Designing a nanobody against a TOG domain

The target is a TOG domain-containing protein of the XMAP215/Dis1/CLASP family, from Eumetazoa. Its binding site is a mostly helical surface, hydrophobic in the middle with charged residues at the edges. All structures and binding outcomes here are computational estimates, and none has been measured.

Target sequence: MAEEVDFNKLPLEERVQHKVWKARVSGYEGCVKHFKTIDDENSNEFSKYVSLLKKFVVDSNAVAQEKGLDAVLTFVECASPTISGRY

Starting nanobody: QVQLQESGGGLVQAGGSLRLSCAASGTTSNIIEMGWYRQAPGKERELVASIILNRLLLYADSVKGRFTISRDNAKNTVYLQMNSLKPEDTAVYYCAVIRRIRSPGRWIAQYWGQGTQVTVSS

Residues are numbered sequentially along each chain, not by an antibody scheme. Initially, the binder's CDR2 loop lies against target Leu53, Lys54, Val76 and Tyr87, its CDR3 covers target Gln65 to Leu73, and its framework meets target Lys54 and Val58. Substitutions are always in the binder. Each mutant is built on and compared with the current lead, at first the starting nanobody.

1. How does predicted affinity change with Arg55→Ser/Leu57→Pro/Tyr59→Glu? It falls steeply, and no reliable pose emerges. The original residues hydrogen-bond to target Val76, Tyr87 and Lys54, respectively. Proline lacks a backbone NH and may disrupt the pairing with target Tyr87.

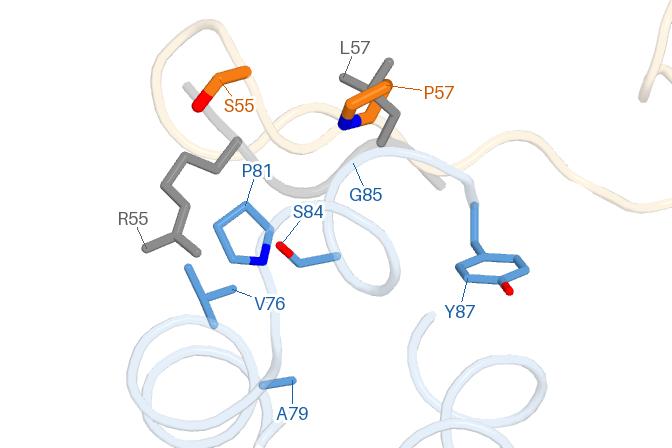
Arg55→Ser/Leu57→Pro laid onto the earlier pose near target Val76 and Tyr87, with old side chains gray, new ones orange and target residues blue. Throughout, dashed lines are the polar contacts of just the one model drawn; some don't hold up in repeat predictions, and the text doesn't count them.

2. Would one expect Glu33→Leu/Trp107→Lys/Ile108→Trp to bind less well than the current lead? No, better binding is expected, and it becomes the lead. Lys107 gives up the old tryptophan's packing, but Trp108 covers target Glu66, Leu69 and Leu73 and hydrogen-bonds to Asp70. Binder Leu33 reaches target Val57, which the glutamate did not, and binder Arg100 gains a salt bridge to target Asp70.

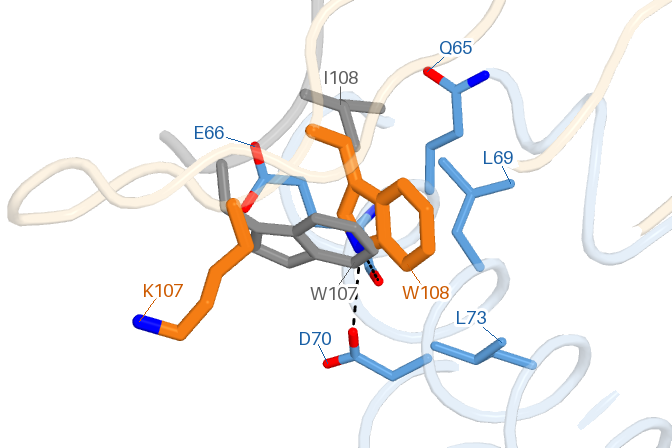
Ile108→Trp/Trp107→Lys beside target Glu66, Leu69, Asp70 and Leu73.

3. Suppose Leu56→Tyr/Leu58→Ile/Gly105→Asp is introduced. What happens to binding? It is predicted to decrease sharply. Positions 56 and 58 keep their partners, including target Leu53, and Asp105 makes no stable contact. Binder Leu47 and Tyr59 lose contacts with target Val58 and Lys54, perhaps reflecting a shifted fit.

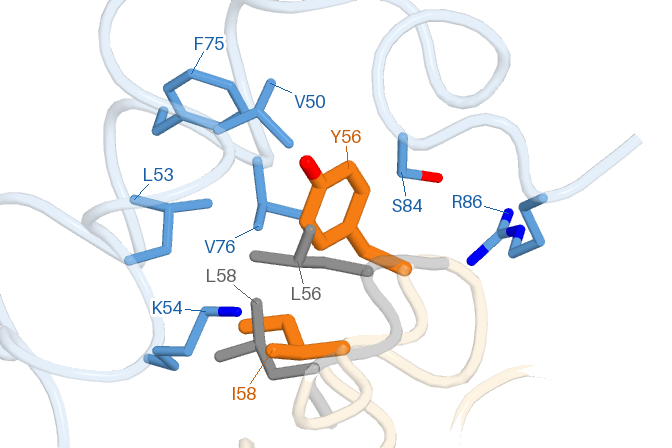
Leu56→Tyr/Leu58→Ile near target Leu53, Lys54 and Val76.

4. Would the nanobody bind better or worse after Ile52→Gln/Ile98→Met/Lys107→Arg? Worse, by prediction. Arg107 forms a salt bridge with target Asp70 but approaches the like-charged Lys67, while Met98 stays on target Leu69. Gln52 loses target Val76 and leaves a polar group against Val72, probably a poor match.

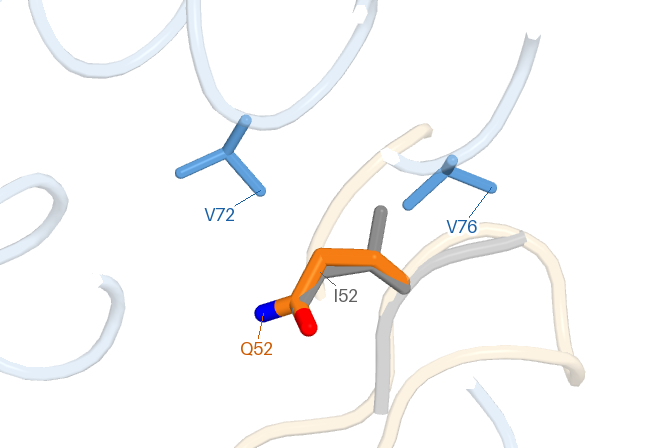
Ile52→Gln beside target Val72 and Val76.

5. What change in predicted affinity follows Leu53→Arg/Pro104→Ala/Trp108→Ile? It drops greatly. Ile108 picks up target Gln65 but lacks the tryptophan's hydrogen bonds and its reach to Leu73. Binder Arg53 trades target Val76 for Leu73, bringing charge to a hydrophobic patch. Position 104 has no lasting contact either way.

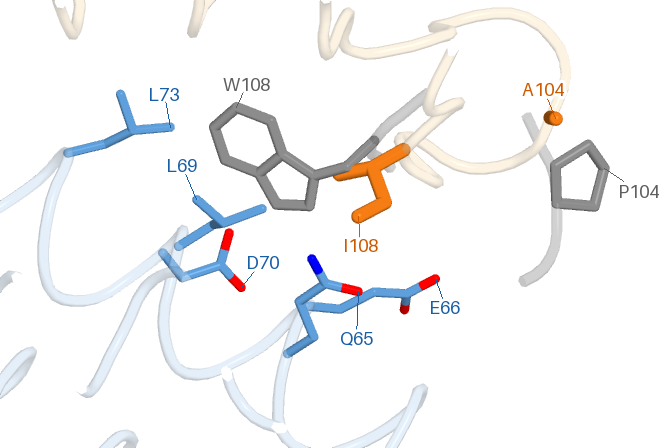
Trp108→Ile/Pro104→Ala with target Glu66, Leu69, Asp70 and Leu73.

6. Is Ile52→Val/Leu53→Arg/Trp108→Ile expected to bind less well than the current lead? Yes, weaker binding is predicted. Binder positions 52 and 53 both let go of target Val76, and position 108 again loses its hydrogen bonds to target Glu66 and Asp70.

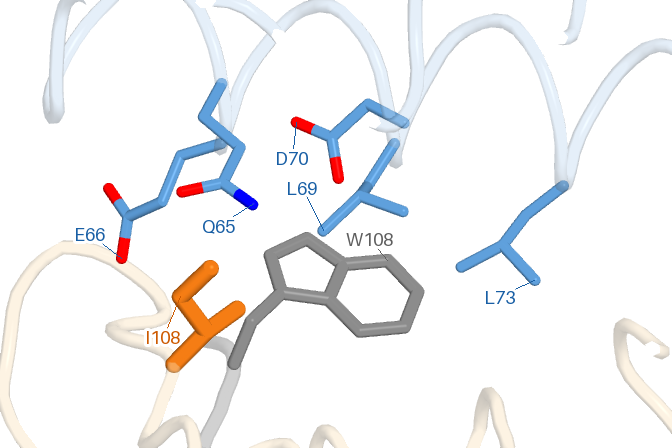
Trp108→Ile facing target Gln65, Glu66, Leu69 and Asp70.

7. If Ile52→Val/Ile98→Thr/Arg100→Gly is introduced, what happens to binding? Modelled binding decreases. Val52 keeps both target Val72 and Val76, so the cost may lie in CDR3. There, Thr98 only grazes target Leu69 and Gly100 cannot form the salt bridge to target Asp70.

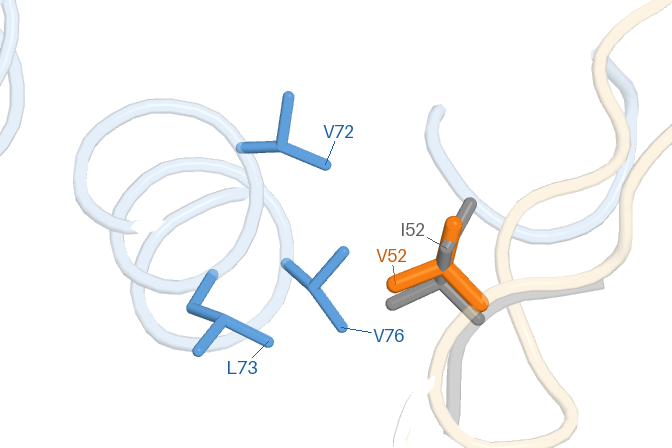
Ile52→Val near target Val72, Leu73 and Val76.

8. Is predicted binding better or worse after Arg55→Trp/Tyr59→Trp/Trp108→Ala? Much worse, the prediction suggests, with no dependable pose. Alanine cannot replace the large ring on target Leu69 and Leu73, and two new tryptophans may crowd CDR2 near target Val76 and Tyr87.

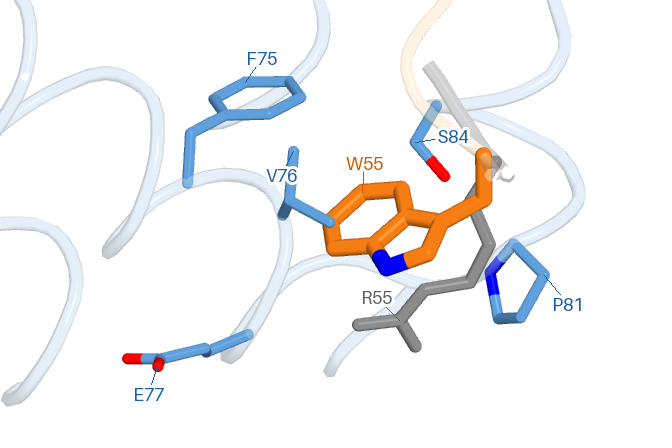
Arg55→Trp laid onto the earlier pose near target Val76, Glu77 and Pro81.

9. How does predicted affinity respond to Ile32→Leu/Arg55→Ile/Arg106→Ile? It falls. Leu32 gains packing on target Leu69 and Leu73, and position 106 stays marginal. Ile55 adds target Pro81 but loses hydrogen bonds to the backbone of Val76 and Gly85, and binder Arg100 loses its salt bridge. The extra hydrophobic contact apparently does not compensate.

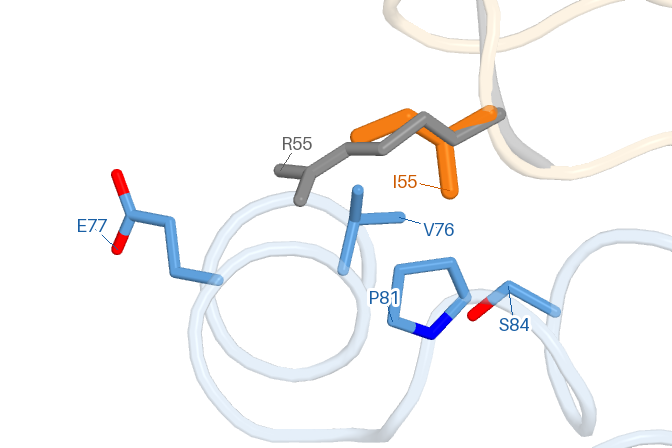
Arg55→Ile beside target Val76 and Pro81.

10. Would one expect Ile52→Val/Trp108→Ile to bind less well than the current lead? Yes, weaker binding is predicted. Val52 loses target Val76, and Ile108 loses target Asp70 and Leu73. This is mutant 6 with binder Leu53 retained, so that mutant's predicted decline does not require the arginine.

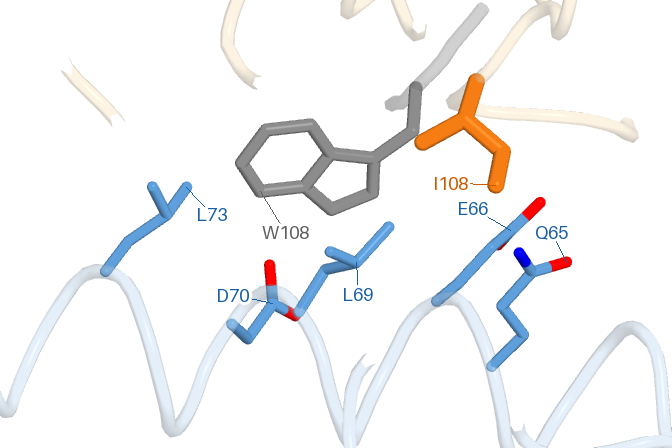
Trp108→Ile near target Leu69, Asp70 and Leu73.

11. Suppose the substitutions are Ile52→Val/Arg100→Lys/Trp108→Ile. What happens to binding? Computed binding decreases. Positions 52 and 108 shed the same contacts as in mutant 10. Lys100 preserves the positive charge but only brushes target Asp70, without arginine's salt bridge.

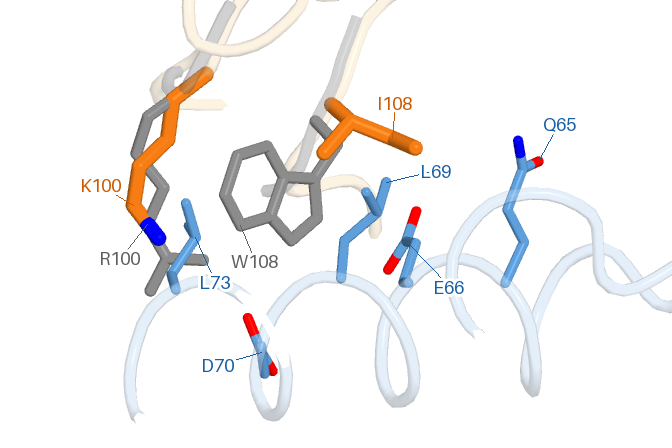
Trp108→Ile/Arg100→Lys around target Glu66, Asp70 and Leu73.

12. Is the nanobody predicted to bind better or worse after Ile52→Leu/Leu57→Tyr/Gln110→Thr? Far worse, as modelled. Leu52 loses target Val76, and Tyr57 gives up a backbone hydrogen bond with target Ser84, merely skimming that region. Position 110 remains peripheral, which points toward the CDR2 changes.

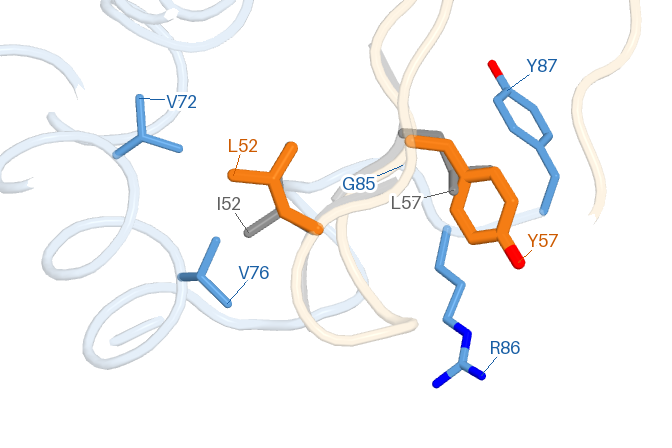
Leu57→Tyr/Ile52→Leu near target Val72, Val76 and Tyr87.

13. What does Ile52→Val/Tyr59→Phe do to predicted affinity? It rises, and this mutant becomes the current lead. Val52 holds target Val72 and Val76, while Phe59 stays on target Tyr87 but loses the backbone hydrogen bond to Lys54. Binder Leu33 adds target Leu69. These small changes do not clearly explain the gain.

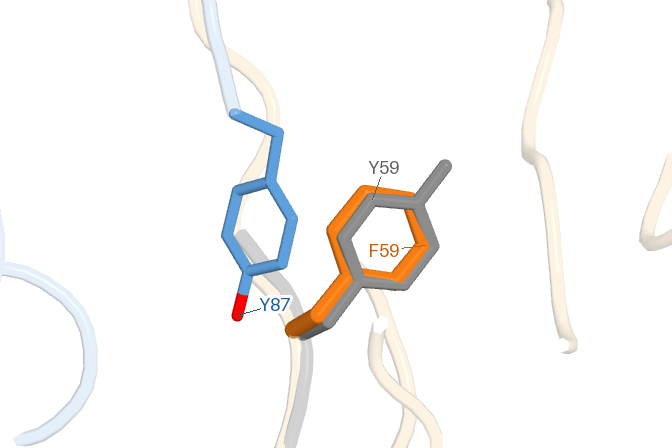
Tyr59→Phe beside target Tyr87.

14. Is Leu56→Ile/Leu58→Ile/Phe59→Val expected to bind less well than the current lead? Yes, far weaker binding is expected. Both isoleucines keep the leucines' partners, and Ile56 adds target Phe75. Val59 loses the packing on target Tyr87, suggesting that an aromatic ring suits this spot.

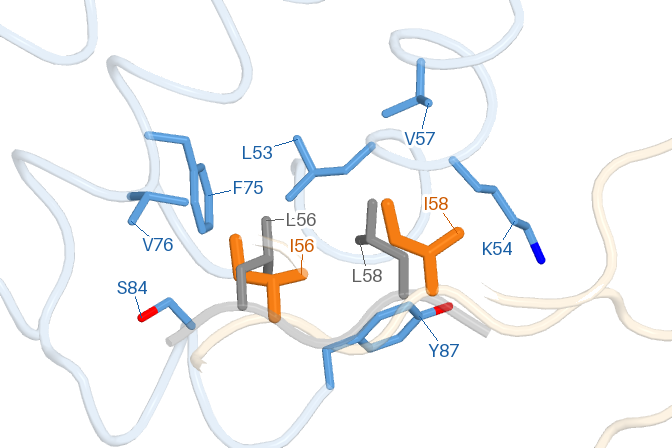
Leu56→Ile/Leu58→Ile near target Leu53, Lys54 and Phe75.

15. With binder Leu53→Asn/Leu58→Ile, what happens to binding? It is predicted to decrease greatly. Both positions keep their contacts, though binder Leu33 and Arg55 lose target Leu69 and Ser84, respectively. The contacts explain little, but a polar amide on target Val76 or isoleucine's branching near the backbone could be responsible.

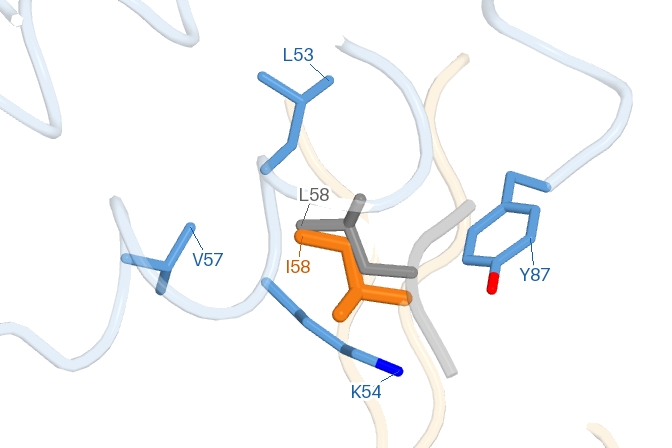
Leu58→Ile beside target Leu53 and Lys54.

16. Would the nanobody bind better or worse after Arg55→Tyr/Phe59→Leu? Much worse, by prediction. Tyr55 packs against target Val76 and Pro81 but loses backbone hydrogen bonds with Ser84 and Gly85. Leu59 hardly reaches target Tyr87, again consistent with a preference for a ring.

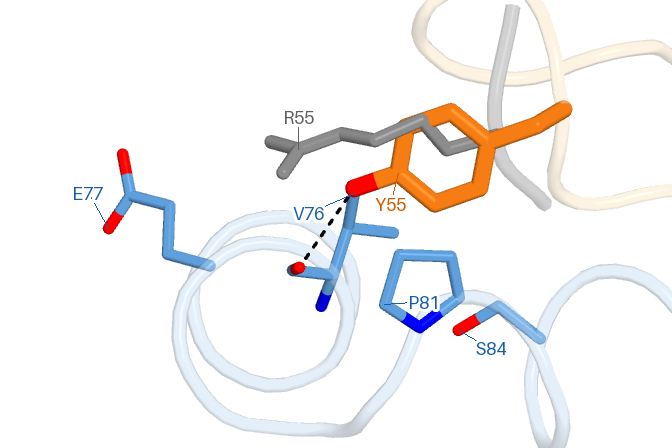
Arg55→Tyr near target Val76, Pro81 and Ser84.

17. What change in predicted affinity results from Ile98→Asn/Arg106→Pro/Lys107→Thr? It rises, making this the current lead. Thr107 keeps the backbone hydrogen bond to target Glu66 and adds another through its hydroxyl. Asn98 still rests on target Leu69, and Pro106, with little contact, may stiffen the loop. Their individual contributions cannot be separated.

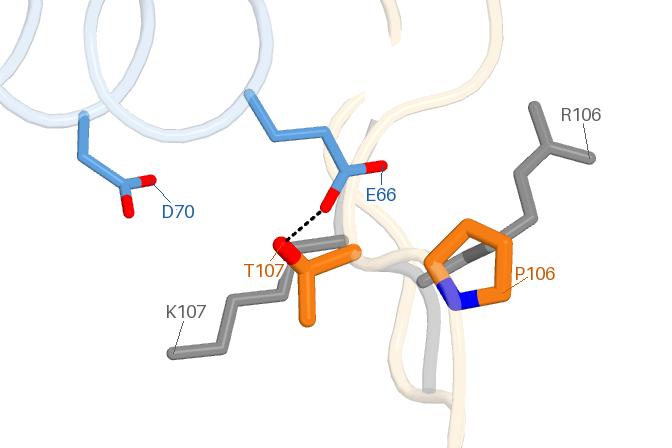
Lys107→Thr/Arg106→Pro near target Glu66 and Asp70.

18. Would Leu53→His/Leu56→Val/Thr107→Leu be expected to bind less well than the current lead? Yes, much weaker binding is predicted. Binder His53 loses target Leu73 and Val76, and Val56 leaves target Leu53, Phe75, Val76 and Ser84 for Gly85. Leu107 forfeits both hydrogen bonds to target Glu66, so two parts of the interface suffer together.

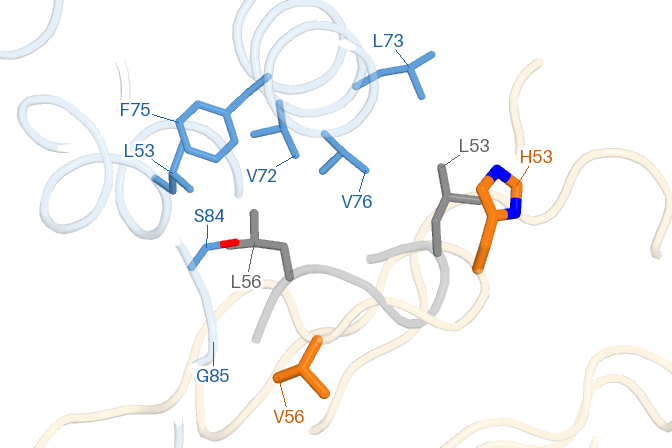
Binder Leu56→Val/Leu53→His near target Leu53, Leu73, Phe75 and Val76.

19. Suppose Val52→Ile/Phe59→Tyr/Trp108→Ile is introduced. What happens to binding? Predicted binding decreases sharply. Ile52 and Tyr59, both starting residues, lose target Val76 and Tyr87, respectively. Ile108 retains only target Leu69, and binder Thr107 loses its side-chain hydrogen bond to target Glu66, suggesting that the tryptophan also supports its neighbours.

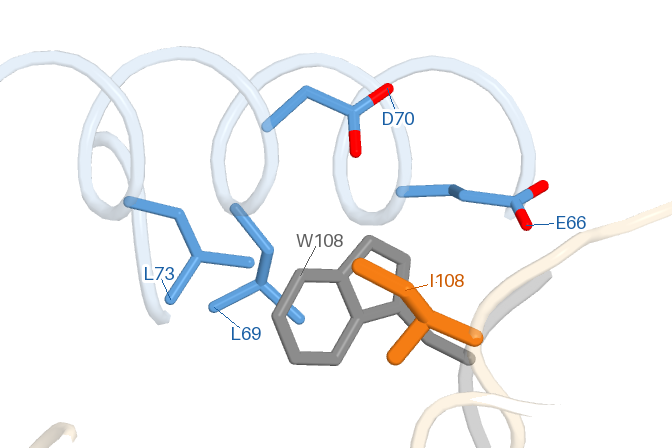
Trp108→Ile beside target Glu66, Leu69, Asp70 and Leu73.

The best design overall is mutant 17, which also carries the substitutions of mutants 2 and 13. It has a confidently modelled interface and is predicted to bind far better than the starting nanobody.

Final nanobody: QVQLQESGGGLVQAGGSLRLSCAASGTTSNIILMGWYRQAPGKERELVASIVLNRLLLFADSVKGRFTISRDNAKNTVYLQMNSLKPEDTAVYYCAVNRRIRSPGPTWAQYWGQGTQVTVSS

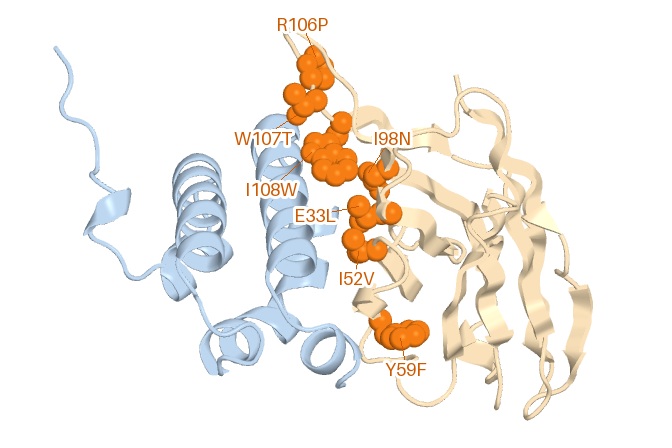
The final complex, with the target pale blue, the binder pale orange and side chains that differ from the start as orange spheres.

On this target, the predictions favor hydrophobic cover of the helices with hydrogen bonds at the margins. In CDR3, they favor Trp108 across target Glu66, Leu69 and Leu73, bonded to Asp70, and a small hydroxyl side chain, Thr107, at target Glu66. In CDR2, they favor Val52 and Leu53 around target Val76, Leu56 and Leu58 against target Leu53, Arg55 with its backbone bonded to target Ser84, and an aromatic Phe59 on target Tyr87. Binder Leu33 adds packing on target Val57 and Leu69, while framework Tyr37 and Leu47 cover target Val58 and framework Asp61 pairs with target Lys54.

The predictions disfavor shrinking binder Trp108, placing polar or charged side chains at binder positions 52 and 53, removing the ring at 59, and replacing Arg55 or the leucines at 56 to 58, even with isoleucine at 56 or 58. Because substitutions are made in groups, these preferences are inferred from combinations rather than established one residue at a time.